# Mutating a nanobody against a Halorhabdus MoaD family protein

The target was a MoaD family protein from Halorhabdus.

Target sequence: MDVSWKLFATLREAAGQAEVQVAVGTDGTVADALEELLEEYPTLETDALDGNELRAHISVVHNGVRIDEPLASDRELADGDELALLPPLSGG

Starting nanobody, numbered sequentially along the chain: QVQLQESGGGSVQPGGSLTLSCAASGYPISNLAMGWFRQAPGKENEGVAAIARLSGRITYADSVKGRFTISRDNAKDTVYLRMNSLKPEDTAIYYCASSSRGRYREEGYEYWGQGTQVTVSS

The predicted pose of the binder on its target:
Amino acid sequence: MDVSWKLFATLREAAGQAEVQVAVGTDGTVADALEELLEEYPTLETDALDGNELRAHISVVHNGVRIDEPLASDRELADGDELALLPPLSGG
Amino acid sequence: QVQLQESGGGSVQPGGSLTLSCAASGYPISNLAMGWFRQAPGKENEGVAAIARLSGRITYADSVKGRFTISRDNAKDTVYLRMNSLKPEDTAIYYCASSSRGRYREEGYEYWGQGTQVTVSS
């Protein structure tokens, strides 16, 4: 199935695109989709991750709903779903 | 500086089983993609099994599906490849590899062990 990542602010600039389509398996998770995104756009890695965790205040939104603990999420993805990767909104 | 050491190779008859181990040091394997590759005589290196870094998703080559099982023990920093129903075609040097950035793509694997020989012959 194909899902899209919407990228904002510094993440959009680092990828050079506002939207990236990724393919995941029929049982794909948010973590699978993020892994595909980072494989295609490795420049996002340092902006989005600290080790294997999302950086503080990076948010993941699935079809308009923010996901708690996105890398551990069991949320089902469907073909055509939209994911958003949102950078920190405050400087701090 | 990830260091990888394979063990568990050897000779076995067709239909037999072996379990390979890959001990990692220098970095927690929980933060790495881990994979097994193999190179048979006269052939190119091929991916056998992998565990993705972020999702933990496991992938197998079609030639080994249903026969091989990859697993990891993060507390011991060790990855395993349990090989059942071995065939002469499985004869190869088996390599453990790790990546801090990739998943199943061989180009993204940064650290490699020295290999362990598996021989399946009657």

Every structure and binding outcome here is a model's prediction, not a measurement.

## G102M and Y104G

Predicted binding under G102M and Y104G, both in CDR3, was improved. The starting nanobody could not be placed reliably on the target, whereas this variant laid M102 against target E35, L38 and E39. Its G104 made no lasting contact. Methionine may have supplied a flexible nonpolar anchor, or losing tyrosine may have made room. The pair became the best design so far.

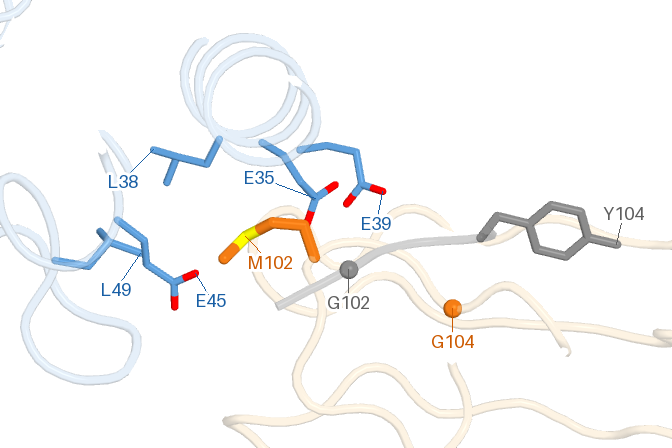
G102M and Y104G with target E35, L38 and E39, showing old side chains in gray, new ones in orange and target residues in blue. Each close-up shows one of several predicted models, with close polar atoms joined by dashes; only those that persist from model to model count as bonds in the text.

## L54K and M102N

Due to L54K and M102N, the modelled interaction was severely undermined. L54, in CDR2, had nestled against target L34, E35, N52 and L71, with a backbone hydrogen bond to E35. Making both it and M102 polar probably removed nonpolar packing, and no reliable pose remained. Neither mutation was kept.

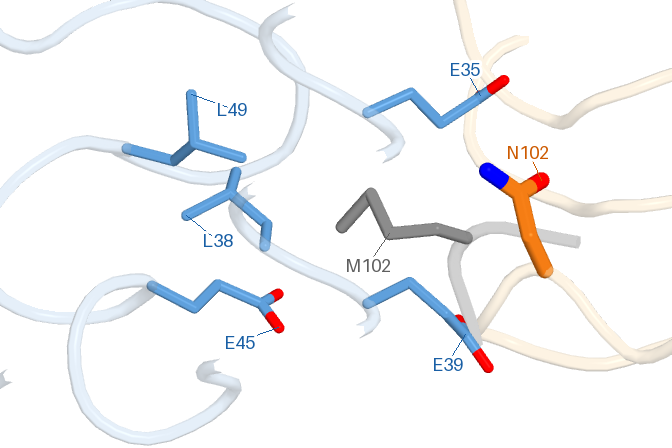
M102N laid onto the earlier pose, with target E35, L38 and E39.

## L54V and R105K

For L54V and R105K, the prediction was that binding was sharply down. R105, in CDR3, had only grazed target E39, so L54V was the likelier reason the binding mode became uncertain. Valine is nonpolar too, but perhaps too short to reach target L34 and L71. Both were dropped.

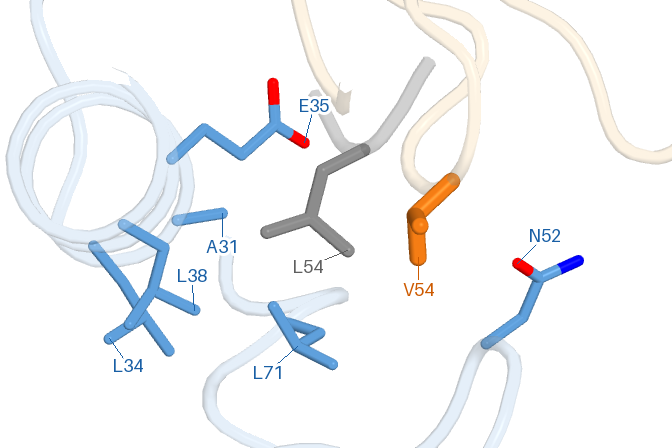
L54V with target L34, E35, N52 and L71.

## N31L

The predicted interaction between the target and the N31L variant was essentially unaffected. In CDR1, asparagine had brushed target N52, while leucine rested against both G51 and N52. However, the nanobody's R53 lost a backbone hydrogen bond to N52, possibly cancelling the gain. The mutation was not kept.

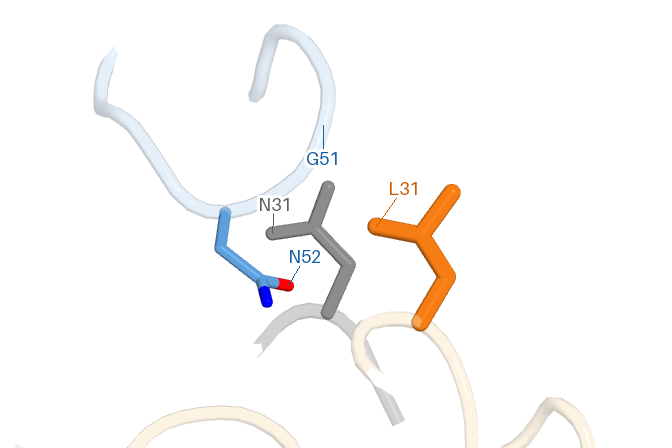
N31L with target G51 and N52.

## L54D and S55T

The bottom line on L54D and S55T was much poorer predicted binding. S55, in CDR2, had sat against target A31 and D32 and hydrogen-bonded to D32 and E35. The variant had no dependable pose, plausibly because aspartate brought negative charge to a leucine's site beside target E35. The pair was discarded.

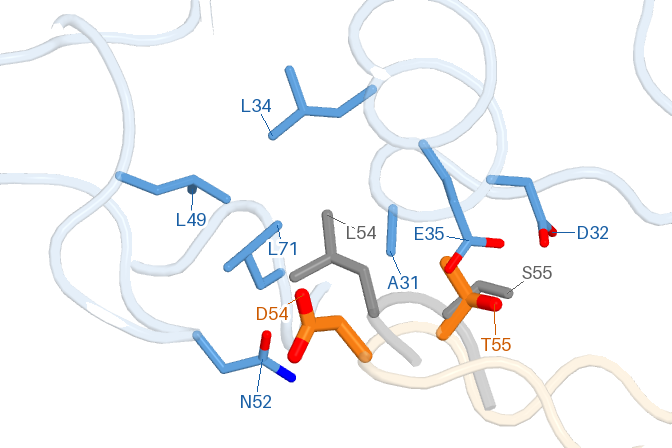
L54D and S55T laid onto the earlier pose, with target A31, D32, L34 and E35.

## S55T

Predicted binding under S55T alone was improved. Threonine gave up the hydrogen bond to target D32, kept those to E35, and extended its packing from A31 and D32 to E35. Its extra methyl group probably filled the site better. This pointed to L54D as the problem in the previous pair, and S55T joined the best design so far.

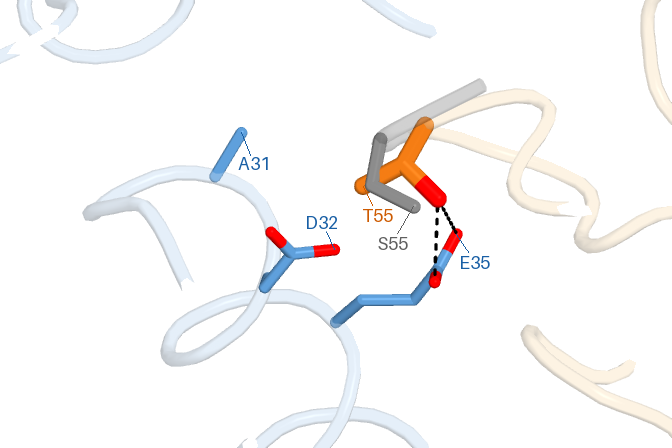
S55T with target A31, D32 and E35.

## N31L with T55 in place

Due to N31L, the modelled interaction was this time reinforced. Leucine lay against target G51, replacing asparagine's glancing contact with N52.

Elsewhere in the nanobody, R57 gained a hydrogen bond to the target D27 backbone, and G104 a backbone hydrogen bond to target E39. R101 traded its packing and salt bridge with E39 for contact with target P42, and R53 again lost its backbone bond to N52. The benefit may have come from this wider resettling, so a mutation's effect can depend on its background. N31L was kept.

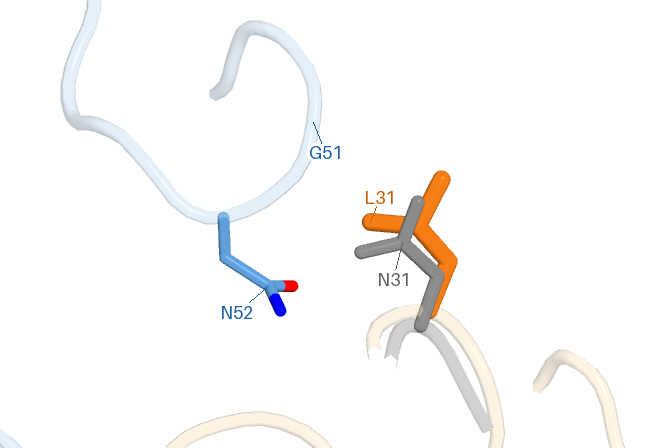
N31L with target G51 and N52.

## M34T

The call for M34T was that predicted binding was far down. Neither residue at this CDR1 position touched the target consistently, yet CDR3 lost three contacts: R101 with target P42, R103's salt bridge with target D32, and G104's backbone bond to target E39. This methionine usually points into a nanobody's core, so it may have supported the loops. M34 stayed.

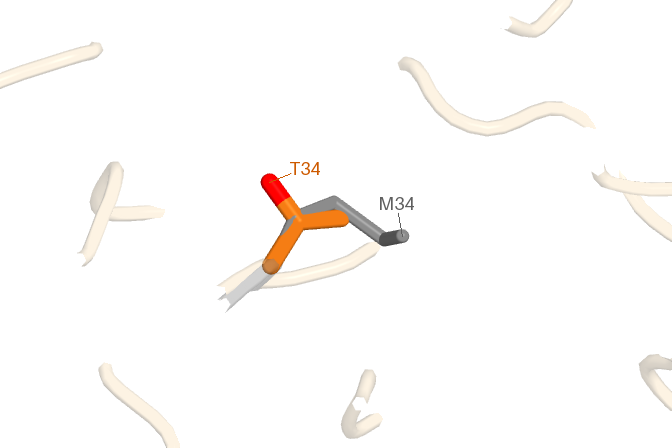
M34T, with no target residue close enough to draw.

## S99T and G108D

The predicted interaction between the target and the S99T, G108D variant benefited. Position 99 stayed clear of the target, and D108, also in CDR3, came near the like charge of target E39, so direct contacts did not explain the gain.

Elsewhere, L54 gained packing with target L34, R101 regained its salt bridge with E39, and R103 settled against E39. R101 left target P42, and R103 lost its contacts with target D32 and E35. Either mutation might have reshaped the loop, and both entered the best design so far.

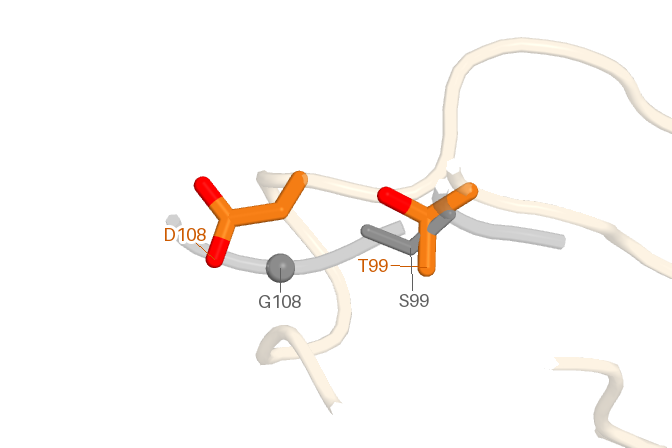
G108D and S99T, with no target residue close enough to draw.

## R53K and G104L

R53K and G104L came down to much poorer predicted binding. R53, in CDR2, had formed a salt bridge with target E45 and hydrogen bonds to N52 and the G51 backbone. Lysine keeps the charge but cannot span as many partners, while leucine may have disturbed G104's backbone bond to target E39. The model found no convincing pose, and both were dropped.

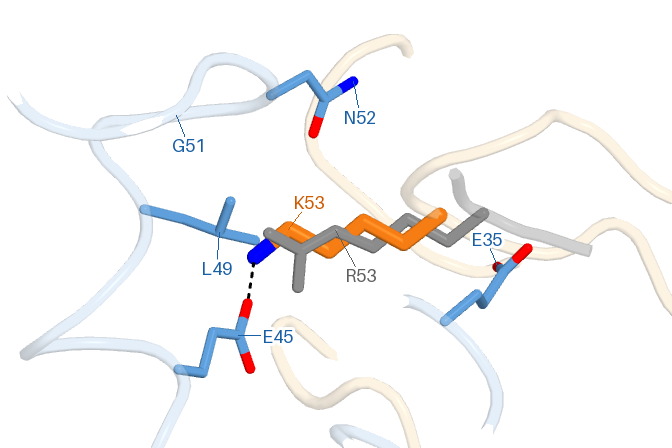
R53K with target E45, G51 and N52.

## R103L and G104R

Predicted binding under R103L and G104R was badly impaired. L103 still touched target E39, but arginine's salt bridge to target E36 and backbone bond to E39 were gone. R104 lost glycine's bond to E39 and found no regular partner. Moving the charge one position along apparently could not replace these interactions, and neither mutation was kept.

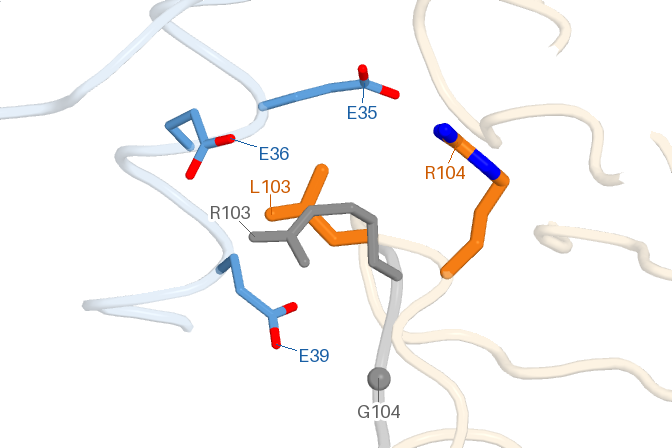
R103L and G104R with target E35, E36 and E39.

## L54D and R57S

Due to L54D and R57S, the modelled interaction was heavily undermined. R57, in CDR2, had formed salt bridges with target D27 and D32, which serine cannot do. L54D again replaced a packed leucine with an acid and could have been enough by itself. The variant lacked a trustworthy pose and was set aside.

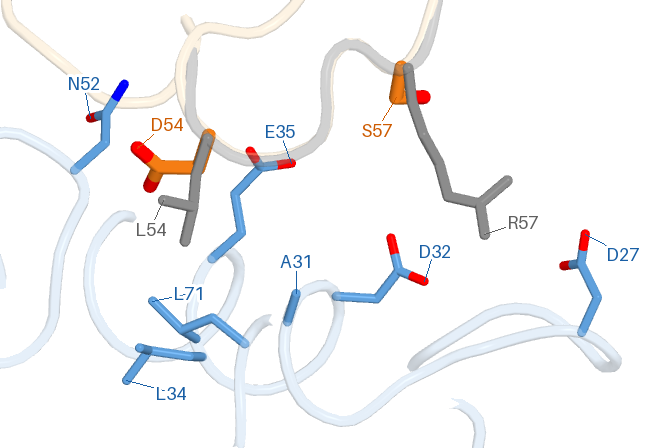
L54D and R57S laid onto the earlier pose, with target D27, D32, L34 and E35.

## R53K and M102Y

For R53K and M102Y, the prediction was that binding was steeply down. Lysine again may have broken R53's network, and a rigid tyrosine ring may not have fitted where methionine lay along target E35, L38 and E39. With placement now uncertain, the two effects could not be separated. Both were dropped.

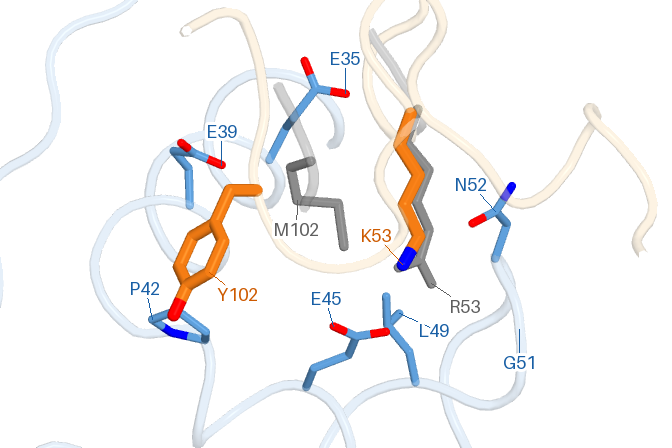
M102Y and R53K laid onto the earlier pose, with target E35, E39, E45 and N52.

## R53F

The predicted interaction between the target and the R53F variant suffered greatly. Phenylalanine offered neither a charge for target E45 nor side-chain hydrogen bonds for G51 and N52, and no clear pose survived. This single mutation showed that position 53 mattered in its own right, so arginine stayed.

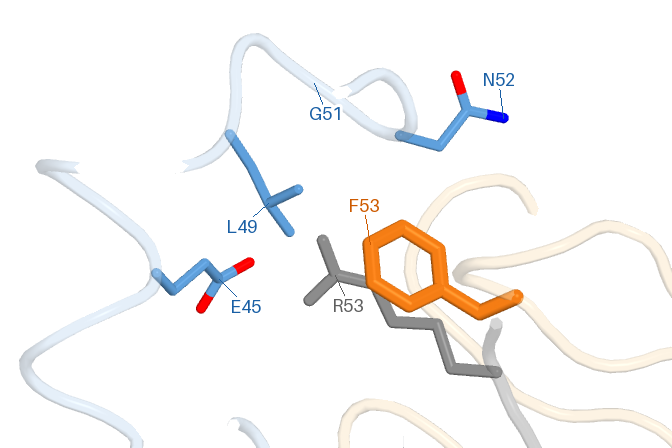
R53F with target E45, G51 and N52.

## S100T

The bottom line on S100T was nearly unchanged predicted binding. In CDR3, serine had made no persistent contact, and threonine only skimmed target E45, while the nanobody's R101 regained contact with target P42. These additions seemed too marginal to matter, and S100 stayed.

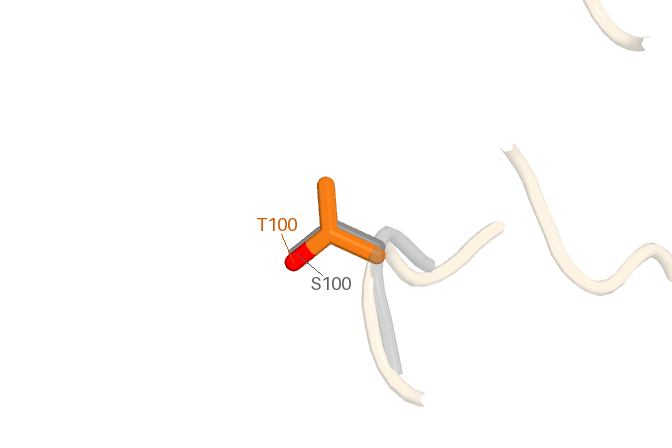
S100T, with no target residue close enough to draw.

## T55S and M102G

Predicted binding under T55S and M102G was greatly impaired. Restoring these starting residues removed threonine's methyl group and the whole side chain that had met target E35, L38 and E39, leaving the pose in doubt. Since S55 had supported a pose earlier, losing methionine was probably the larger cost. Neither reversal was kept.

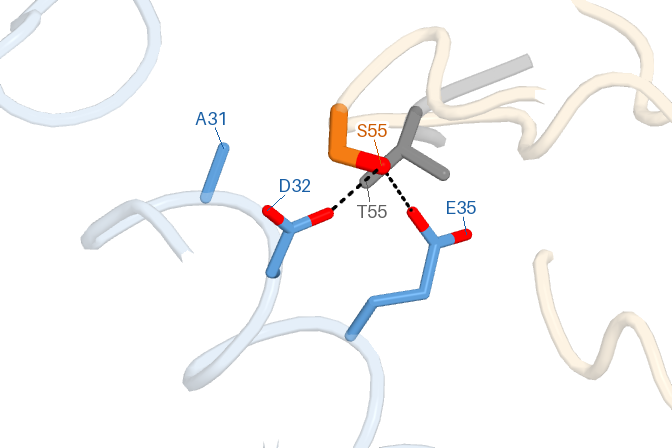
T55S with target A31, D32 and E35.

## What the predictions favor

The best design overall carried N31L, S55T, S99T, G102M, Y104G and G108D. Its predicted binding was far better than the starting nanobody's, with a confidently modelled interface.

Final sequence: QVQLQESGGGSVQPGGSLTLSCAASGYPISLLAMGWFRQAPGKENEGVAAIARLTGRITYADSVKGRFTISRDNAKDTVYLRMNSLKPEDTAIYYCASTSRMRGREEDYEYWGQGTQVTVSS

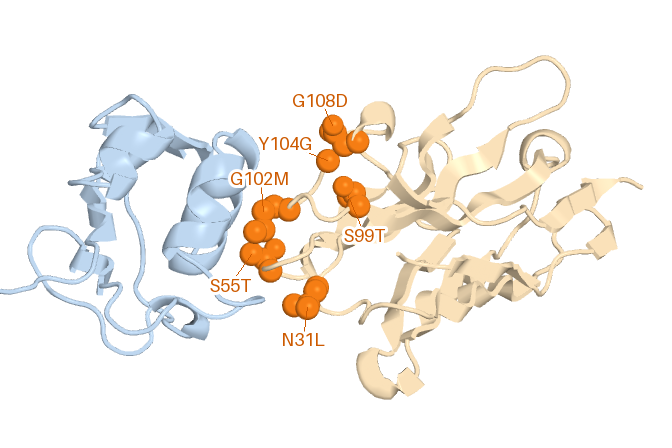
The final complex, with the target pale blue, the nanobody pale orange and side chains differing from the start as orange spheres.

The predictions favor nonpolar anchors surrounded by arginines on this acidic surface. The nanobody's L54 and M102 packed along the helical stretch from target L34 to E39, T55 added packing and hydrogen bonds at target E35, and L31 rested on target G51 and N52. Among the arginines, R53 paired with target E45, R57 with D27 and D32, R101 with E39, and R103 with E36. Glycine at nanobody position 104 bonded to target E39 through its backbone.

The predictions argue against replacing R53 or the apparently structural M34. They also disfavor charged or shorter residues at 54, replacing M102, removing R57 or R103, and adding bulk at 104, although those mutations were only tested in pairs.